The starting design is a 69-residue helical minibinder that lays its third helix across PhnH, a protein of the bacterial phosphonate C-P lyase system.

Target: MAVPLMSPQEERNHVTFTALMRALSHPGREQRLPDTGLAAFVAIGDALVDLETSYYTPHDALAAALVRTGARFLSPLQARYQFYPQLHDQHLDHLRVAPTGDYVAPEDSATLVVGCVIGSGPAVELRGPGIRSAIEVRIDGLPAAFWSLRAGTLRYPLGWDVFLVAGDRVIGLPRTTRVEMIE

Starting design: GEHEEILKKLLEIFLEIPTGTPDIKKAKEELKDMPKVLFFKLAKMYARQKGVPVTREDLEKIYKAFKSN

Co-folded model of the target and the binder:
């Protein structure tokens, strides 16, 4: 009996999913997505969430698009996947209450998918697992307090992990990555 | 088994090997600093994507295999 071939949608999900895994494994290194803009957020949702997990987004069209995943739409206090195609100052309150895991299962935390600009704006230096030495990236389009909020949220091994998405590109910022502003 | 496939895939991602079976000994040496919380997150993500149920006990076994030489 032949093994079923992946459908075109399953193949596209696999490409998206692999890029996301690599982004977390190699923080700060840009990975290419097969979709861009809002479609990239939809594709990331399709790759990451299903009926066994939950999501939140303040973006109405994205919230509607992700209903097909079967995942529960929950508040920022509970949702394990949270999507912010544009992160505004008022959304920092959501990040403050997002799940950070517990000492039994610190990885059972929020995963944030946040729109930004990569290649311009403030420079940050990244260090930690998956980074040979250090990597410098420029990231714009985030609230000024985003970086200090992230630093204040981390209580290793507790925290949340971030995918920063710009167009068809993504970089990962797992809780294990140390971030320093350099400009 | 399914757990061995999860470990193989994680190593391929960590080493960016596009095809083939990774050199597990070299991969473990290069990745020995991978923190448990990040390893568990990635393993859970992969297992869910493949529809493979994993318990915390399963994750501990996979992680132990990853850390051992």
């Amino acid at each position: 009996m032949a093994v079923p071939l992946m459908s075109p949608q399953e193949e596209r999900n696999h490409v998206t999913f692999t890029a996301l895994m690599r982004a977390l494994s190699h923080p700060g290194r840009e990975q290419r997505l097969p979709d861009t803009g809002l479609a990239a957020f939809v594709a990331i949702g399709d790759a990451l969430v299903d009926l066994e997990t939950s999501y939140y987004t303040p973006h109405d069209a994205l919230a509607a698009a992700l209903v097909r995943t079967g995942a529960r739409f929950l508040s920022p206090l509970q949702a394990r996947y949270q999507f912010y195609p544009q992160l505004h100052d008022q959304h920092l309150d959501h990040l403050r209450v997002a799940p950070t895991g517990d000492y039994v299962a610190p990885e059972d935390s929020a995963t944030l998918v946040v729109g930004c600009v990569i290649g311009s704006g403030p420079a940050v230096e990244l260090r930690g697992p998956g980074i040979r030495s250090a990597i410098e990236v420029r990231i714009d389009g985030l609230p000024a307090a985003f970086w200090s909020l992230r630093a204040g949220t981390l209580r290793y091994p507790l925290g949340w992990d971030v995918f920063l998405v710009a167009g068809d590109r993504v970089i990962g910022l797992p809780r294990t990555t140390r971030v320093e502003m350099i400009e | 088994g399914e757990h061995e496939e999860i470990l193989k895939k994680l190593l391929e991602i960590f080493l960016e090997i596009p095809t083939g079976t990774p050199d597990i000994k070299k991969a473990k040496e290069e990745l020995k600093d991978m923190p448990k919380v990040l390893f568990f997150k990635l393993a859970k993500m992969y297992a869910r994507q493949k529809g493979v149920p994993v318990t915390r006990e399963d994750l501990e076994k996979i992680y132990k295999a990853f850390k051992s030489n």

On that helix, the binder's Leu42 and Met45 rest on a hydrophobic patch formed by the target's Phe17, Met21 and Leu24. The binder's Lys41 pairs with target Asp161, and its Lys44 with target Glu107 and Asp108. Helix 1 lies along target Met21, Arg22, Ser25 and His26.

Every structure and binding effect described here is a computational prediction, with nothing measured. Each round mutates the template, meaning the best design so far, and mutations always name binder residues.

## Round 1: L38Q

Is L38Q predicted to give better affinity than the template has?

Result: No, about equal affinity. Leu38, in helix 3, only grazes target Leu24, Pro174 and Thr176. Glutamine hydrogen bonds to Thr176 and the Leu24 backbone, but these bonds may merely repay the cost of taking an amide out of water. Leu38 stays.

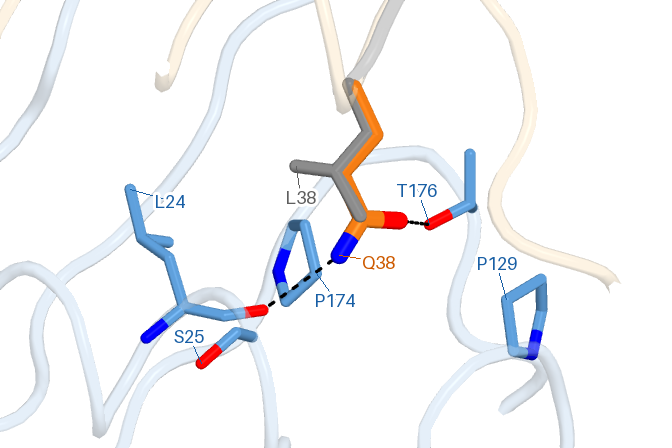
L38Q near target Leu24, Pro174 and Thr176, with the old side chain gray, the new one orange and target residues blue. Throughout, dashed lines are the polar contacts of just the one model drawn; the text goes by what most predictions agree on, which may be fewer bonds.

## Round 2: R56L

Would the R56L variant be expected to bind more weakly than the template, or more strongly?

Result: Probably neither. From helix 4, Arg56 leans on target Ala105 and forms a salt bridge with Glu107. Leucine makes no lasting contact, so that bridge appears dispensable. The template is unchanged.

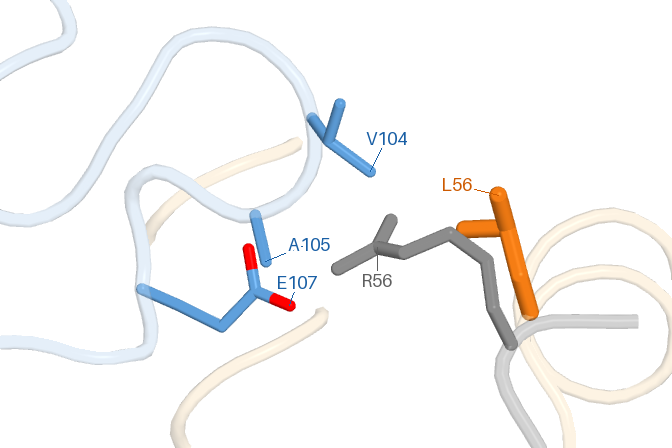
R56L beside target Val104, Ala105 and Glu107.

## Round 3: R56Q

Is the R56Q variant a tighter or a looser binder in the model?

Result: Neither; it matches the template. Glutamine replaces the salt bridge with hydrogen bonds to target Glu107 and the Val104 backbone. Charged, neutral polar and hydrophobic side chains all fare alike, suggesting that this position contributes little. Arg56 remains.

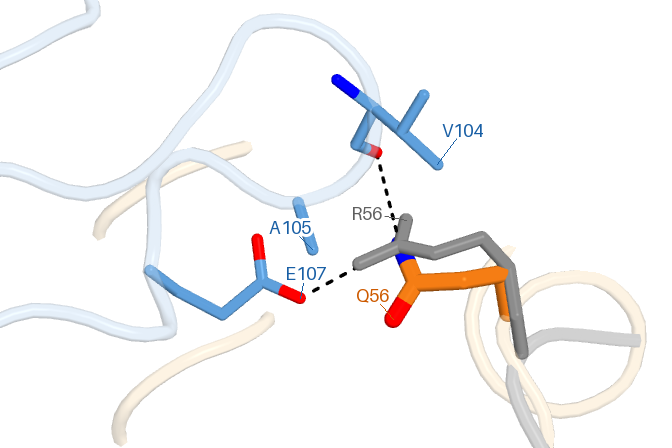
R56Q with target Val104, Ala105 and Glu107.

## Round 4: R48S

Is complex formation predicted to be favored or disfavored by R48S?

Result: Neither. Arg48, in helix 3, hydrogen bonds to target Tyr81, whereas the much shorter serine bonds to Asp50. The binder's Met34 also comes to rest on target Ser25. The exchange seems even, and serine is not kept.

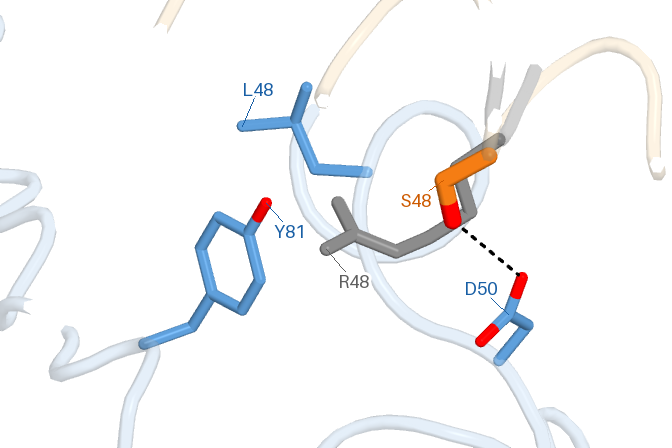
R48S among target Leu48, Asp50 and Tyr81.

## Round 5: R48F

Where does R48F stand against the template in predicted binding?

Result: Level with it. Phenylalanine gives up the hydrogen bond to target Tyr81 and only brushes Asp50. Apparently that bond is not essential, and the ring finds nothing useful to cover. Arg48 stays.

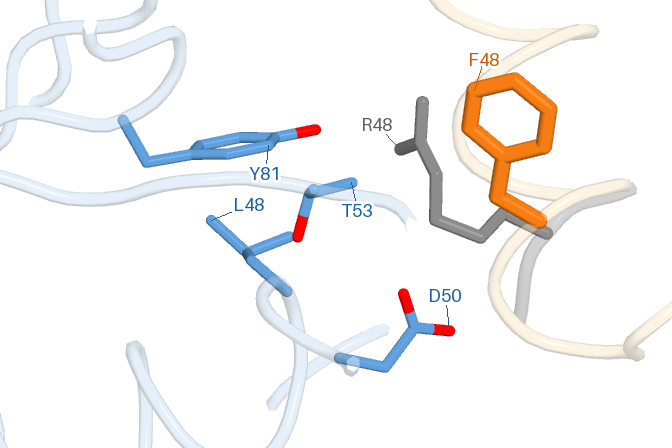
R48F near target Leu48, Asp50, Thr53 and Tyr81.

## Round 6: F40R

Does F40R improve the computed affinity?

Result: No, it is about the same. Phe40, in helix 3, lies against target Glu107, and arginine adds a salt bridge to that contact. However, the binder's Lys44 and Arg56 both lose their own bridges to Glu107. The new charge seems to displace existing partners, and Phe40 is retained.

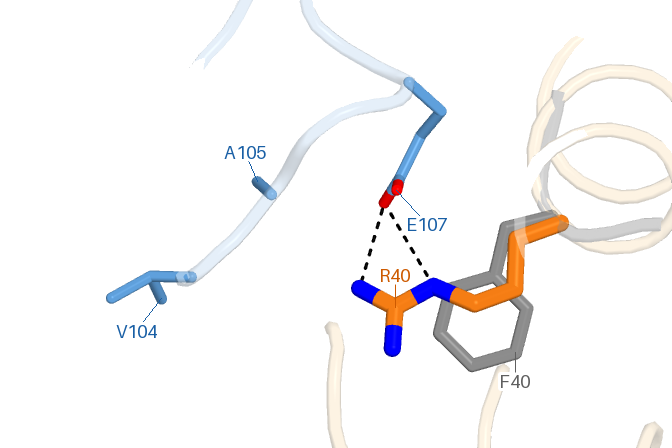
F40R beside target Val104, Ala105 and Glu107.

## Round 7: L42R

Would the L42R variant be expected to bind more weakly or more strongly?

Result: More weakly, most likely. Leu42 sits on target Met21 and Leu24. Arginine still touches both and hydrogen bonds to Ser25, but it brings a charge onto a hydrophobic patch, which is probably costly.

Helix 1 also loosens its hold: binder Phe14 loses target Ser25 and His26, and binder Glu16 loses its salt bridge to target Arg29. The binder's Lys41 gains hydrogen bonds but comes near the like charge of target Arg175. Leu42 stays.

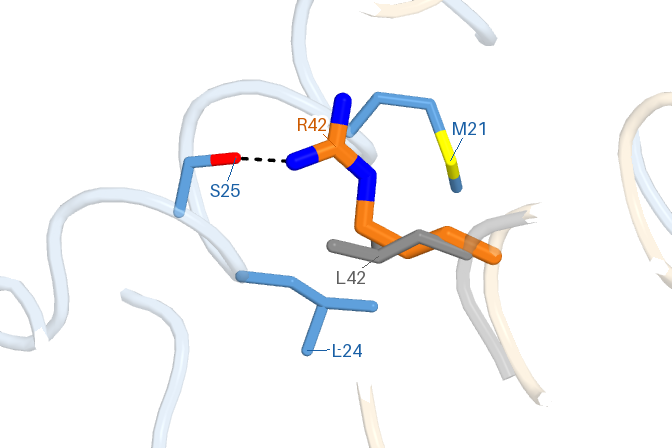
L42R against target Met21, Leu24 and Ser25.

## Round 8: F14M

Does the model make F14M a tighter or a looser binder?

Result: Neither. In helix 1, methionine reproduces both the contact of Phe14 with target Ser25 and its backbone hydrogen bond to His26. Neither interaction seems to need an aromatic ring. The template keeps Phe14.

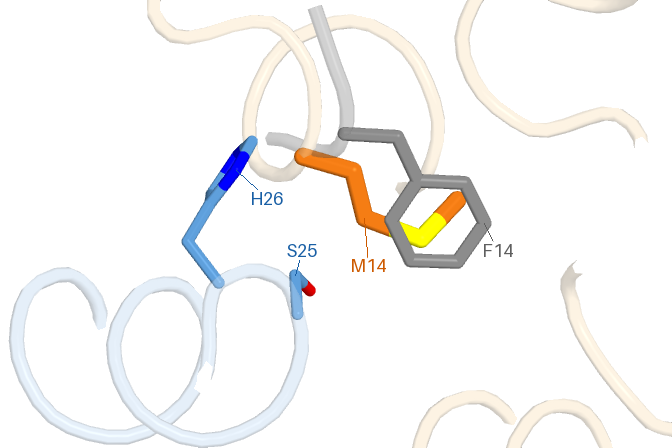
F14M next to target Ser25 and His26.

## Round 9: E16M

Does E16M favor or disfavor the predicted complex?

Result: Neither; formation is essentially unaffected. Glu16, in helix 1, touches target His26 and pairs with Arg29. Methionine leaves both and lies along target Arg22, perhaps compensating with a nonpolar contact. It is not adopted.

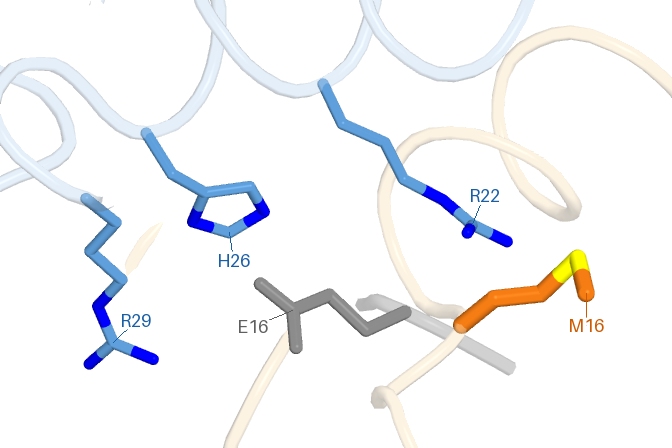
E16M among target Arg22, His26 and Arg29.

## Round 10: E16Y

Where does the E16Y variant stand in computed binding?

Result: Ahead of the template. Tyrosine also trades target His26 and Arg29 for Arg22. Methionine reached the same partner without benefit, so the contacts alone do not explain the gain, although an aromatic face may suit arginine's flat, charged group better. E16Y joins the template.

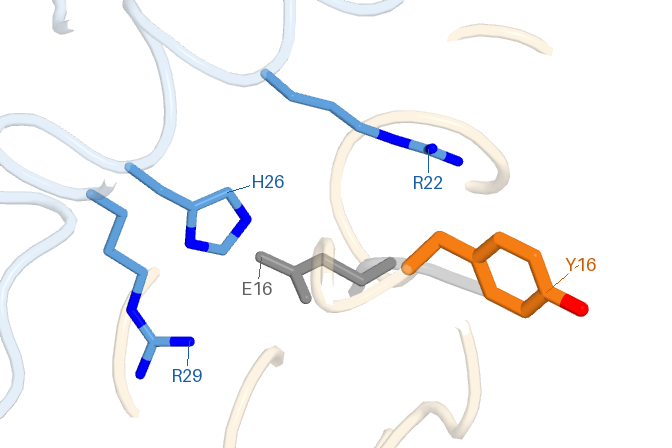
E16Y among target Arg22, His26 and Arg29.

## Round 11: Y16E + R48K

Is Y16E + R48K predicted to give better affinity?

Result: No, poorer affinity. The restored glutamate makes only glancing contact with target Arg22. In this template, binder Arg48 touches target Thr53 and hydrogen bonds to Tyr81 and the Leu48 backbone; lysine swaps all this for a salt bridge to Asp50. Undoing the previous gain could account for the decline, but lysine's share is unknown. Neither mutation is kept.

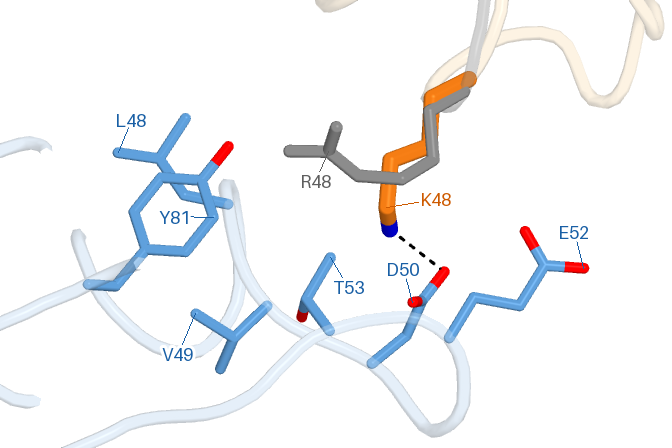
R48K near target Leu48, Asp50, Thr53 and Tyr81.

## Round 12: K26R + P35M

Should we expect K26R + P35M to bind more weakly or more strongly?

Result: Much more weakly, by prediction. In helix 2, either lysine or arginine at position 26 sits against the like charge of target Arg132. In the loop before helix 3, methionine keeps the contacts of Pro35 with target Pro129 and Thr176 and adds Tyr156. Binder Arg56 leaves target Ala105.

These small shifts do not explain so large a loss. Methionine's bulk might crowd the loop, but neither mutation is tested alone. Both are discarded.

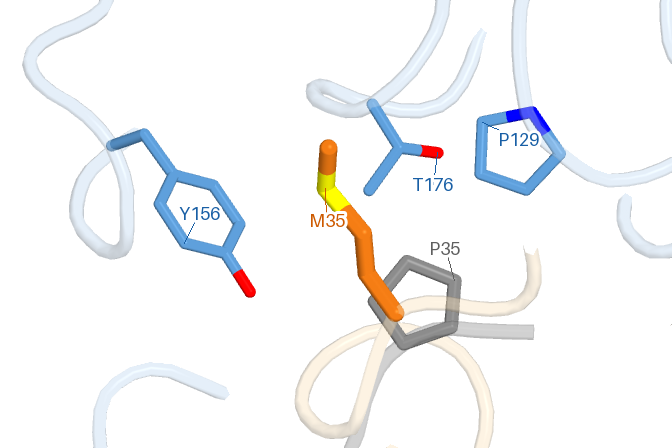
P35M beside target Pro129, Tyr156 and Thr176.

## Round 13: E12R + F40L

Is E12R + F40L modelled as a tighter or a looser binder?

Result: Looser. Position 12, in helix 1, skims target Arg22 before and after, and leucine touches Glu107 as Phe40 does. Binder Lys41 slips off target Leu24 and approaches Arg175, while binder Lys26 moves away from target Arg132. Reversing the charge near Arg22 and disturbing Lys41 are plausible costs, though the mutations cannot be judged separately. The template stands.

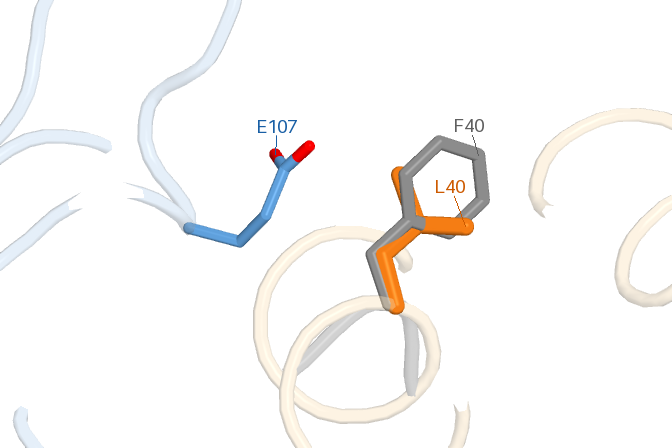
F40L against target Glu107.

## Round 14: K44Q

Is the computed complex favored or disfavored by K44Q?

Result: Disfavored. Lys44, in helix 3, forms salt bridges with target Glu107 and Asp108, whereas neutral glutamine hardly reaches Glu107. Binder Lys41 again nears target Arg175, and binder Lys26 again leaves target Arg132. The likeliest cause is the loss of a positive charge facing this acidic loop, so Lys44 stays.

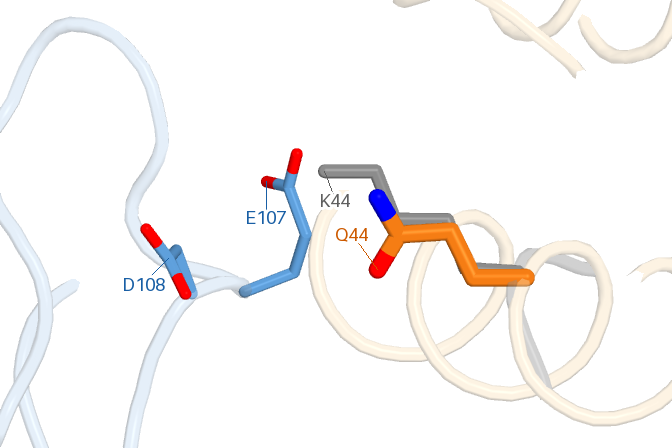
K44Q facing target Glu107 and Asp108.

## Round 15: P18S + P35D

Where does P18S + P35D stand in predicted binding?

Result: Ahead of the template. Binder Pro18 just reaches target Arg29, while serine sits lightly against Met21, Arg22, Ser25 and His26. Aspartate at position 35 gives up target Pro129, keeps Thr176 and hydrogen bonds to Tyr156.

Helix 1 settles differently. Binder Phe14 moves from target Ser25 and His26 to Met21, binder Ile17 meets target Thr18 and Met21, and binder Tyr16 leaves target Arg22. Removing a rigid proline may let the helix cover more hydrophobic surface, and the new hydrogen bond may help too. Neither mutation can take sole credit, and both are carried forward.

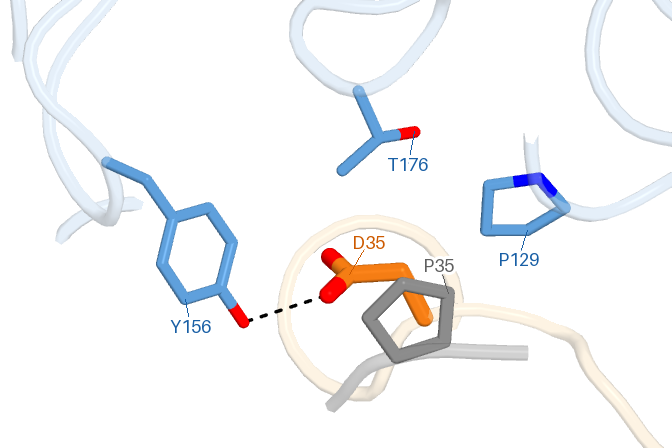
P35D beside target Pro129, Tyr156 and Thr176.

## Round 16: M45L

Does M45L raise the predicted affinity?

Result: No, it is about equal. Met45 now rests on target Phe17. Leucine keeps that contact and adds target Leu48, while binder Arg48 loses some contact with target Asp50. Either hydrophobic side chain seems adequate, and Met45 remains.

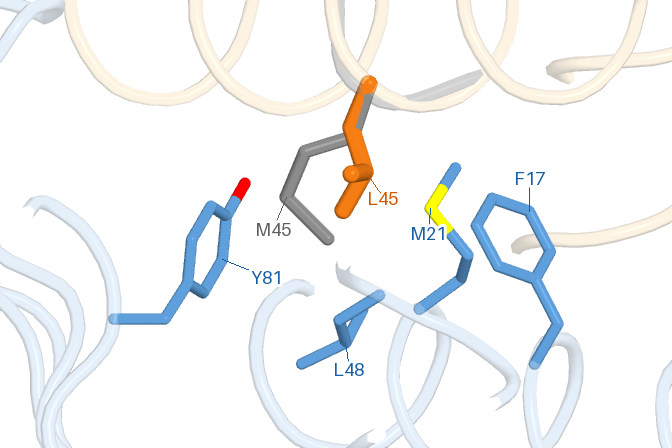
M45L among target Phe17, Met21, Leu48 and Tyr81.

## Round 17: Y46V

Would the Y46V variant be expected to bind more weakly or more strongly?

Result: More strongly, most likely. Tyr46, in helix 3, touches target Phe17, and the smaller valine reaches both Phe17 and Met21. Binder Ile17 also gains target Phe17, and binder Ser18 hydrogen bonds to target Ser25, though binder Arg48 loses some contact with target Asp50 and Glu52. Removing the bulky ring plausibly lets both helices close around the hydrophobic patch. Y46V is kept.

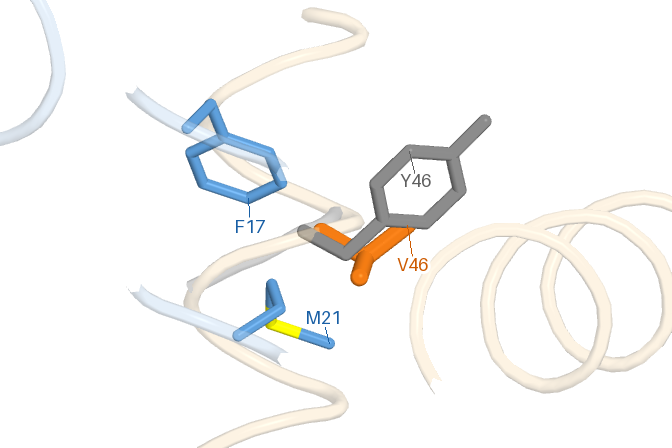
Y46V against target Phe17 and Met21.

## What this target wants

The best design carries E16Y + P18S + P35D + Y46V. It is predicted to bind far better than the starting design, with a confidently modelled interface.

Final design: GEHEEILKKLLEIFLYISTGTPDIKKAKEELKDMDKVLFFKLAKMVARQKGVPVTREDLEKIYKAFKSN

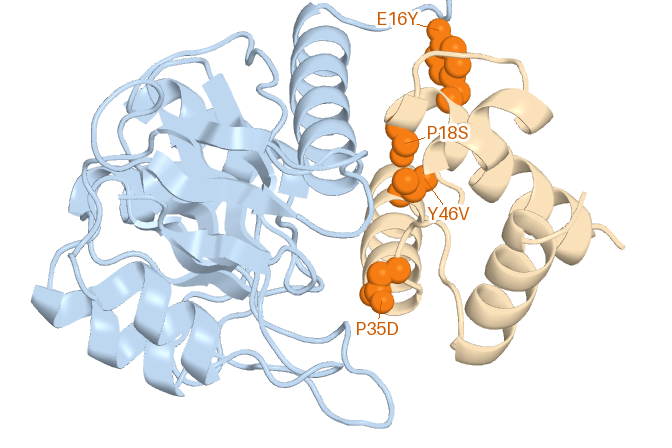
The final complex, with the target pale blue, the binder pale orange and side chains that differ from the start as orange spheres.

The predictions favor close hydrophobic cover over target Phe17, Met21 and Leu24. Binder Phe14, Ile17, Leu42, Met45 and Val46 supply it, with compact valine preferred to tyrosine at 46 and leucine also acceptable at 45.

Around that patch, they favor a positive charge at binder position 44, facing target Glu107 and Asp108. Binder Lys41 pairs with target Asp161 from start to finish, and binder Val37 stays against target Pro106 and Tyr156, though neither is tested by mutation. Binder Ser18 and Asp35, favored as a pair, offer small hydrogen-bonding side chains to target Ser25 and Tyr156. Tyrosine is preferred at 16, although it has no steady target contact in the final model.

Binder positions 38, 48 and 56 tolerate quite different side chains, and new polar contacts there bring no predicted gain. The predictions argue against arginine at 42, against neutralizing Lys44, and against the pairs E12R + F40L and, especially, K26R + P35M. Crowding binder Lys41 toward target Arg175 also accompanies weaker predicted binding, although it may not be the cause.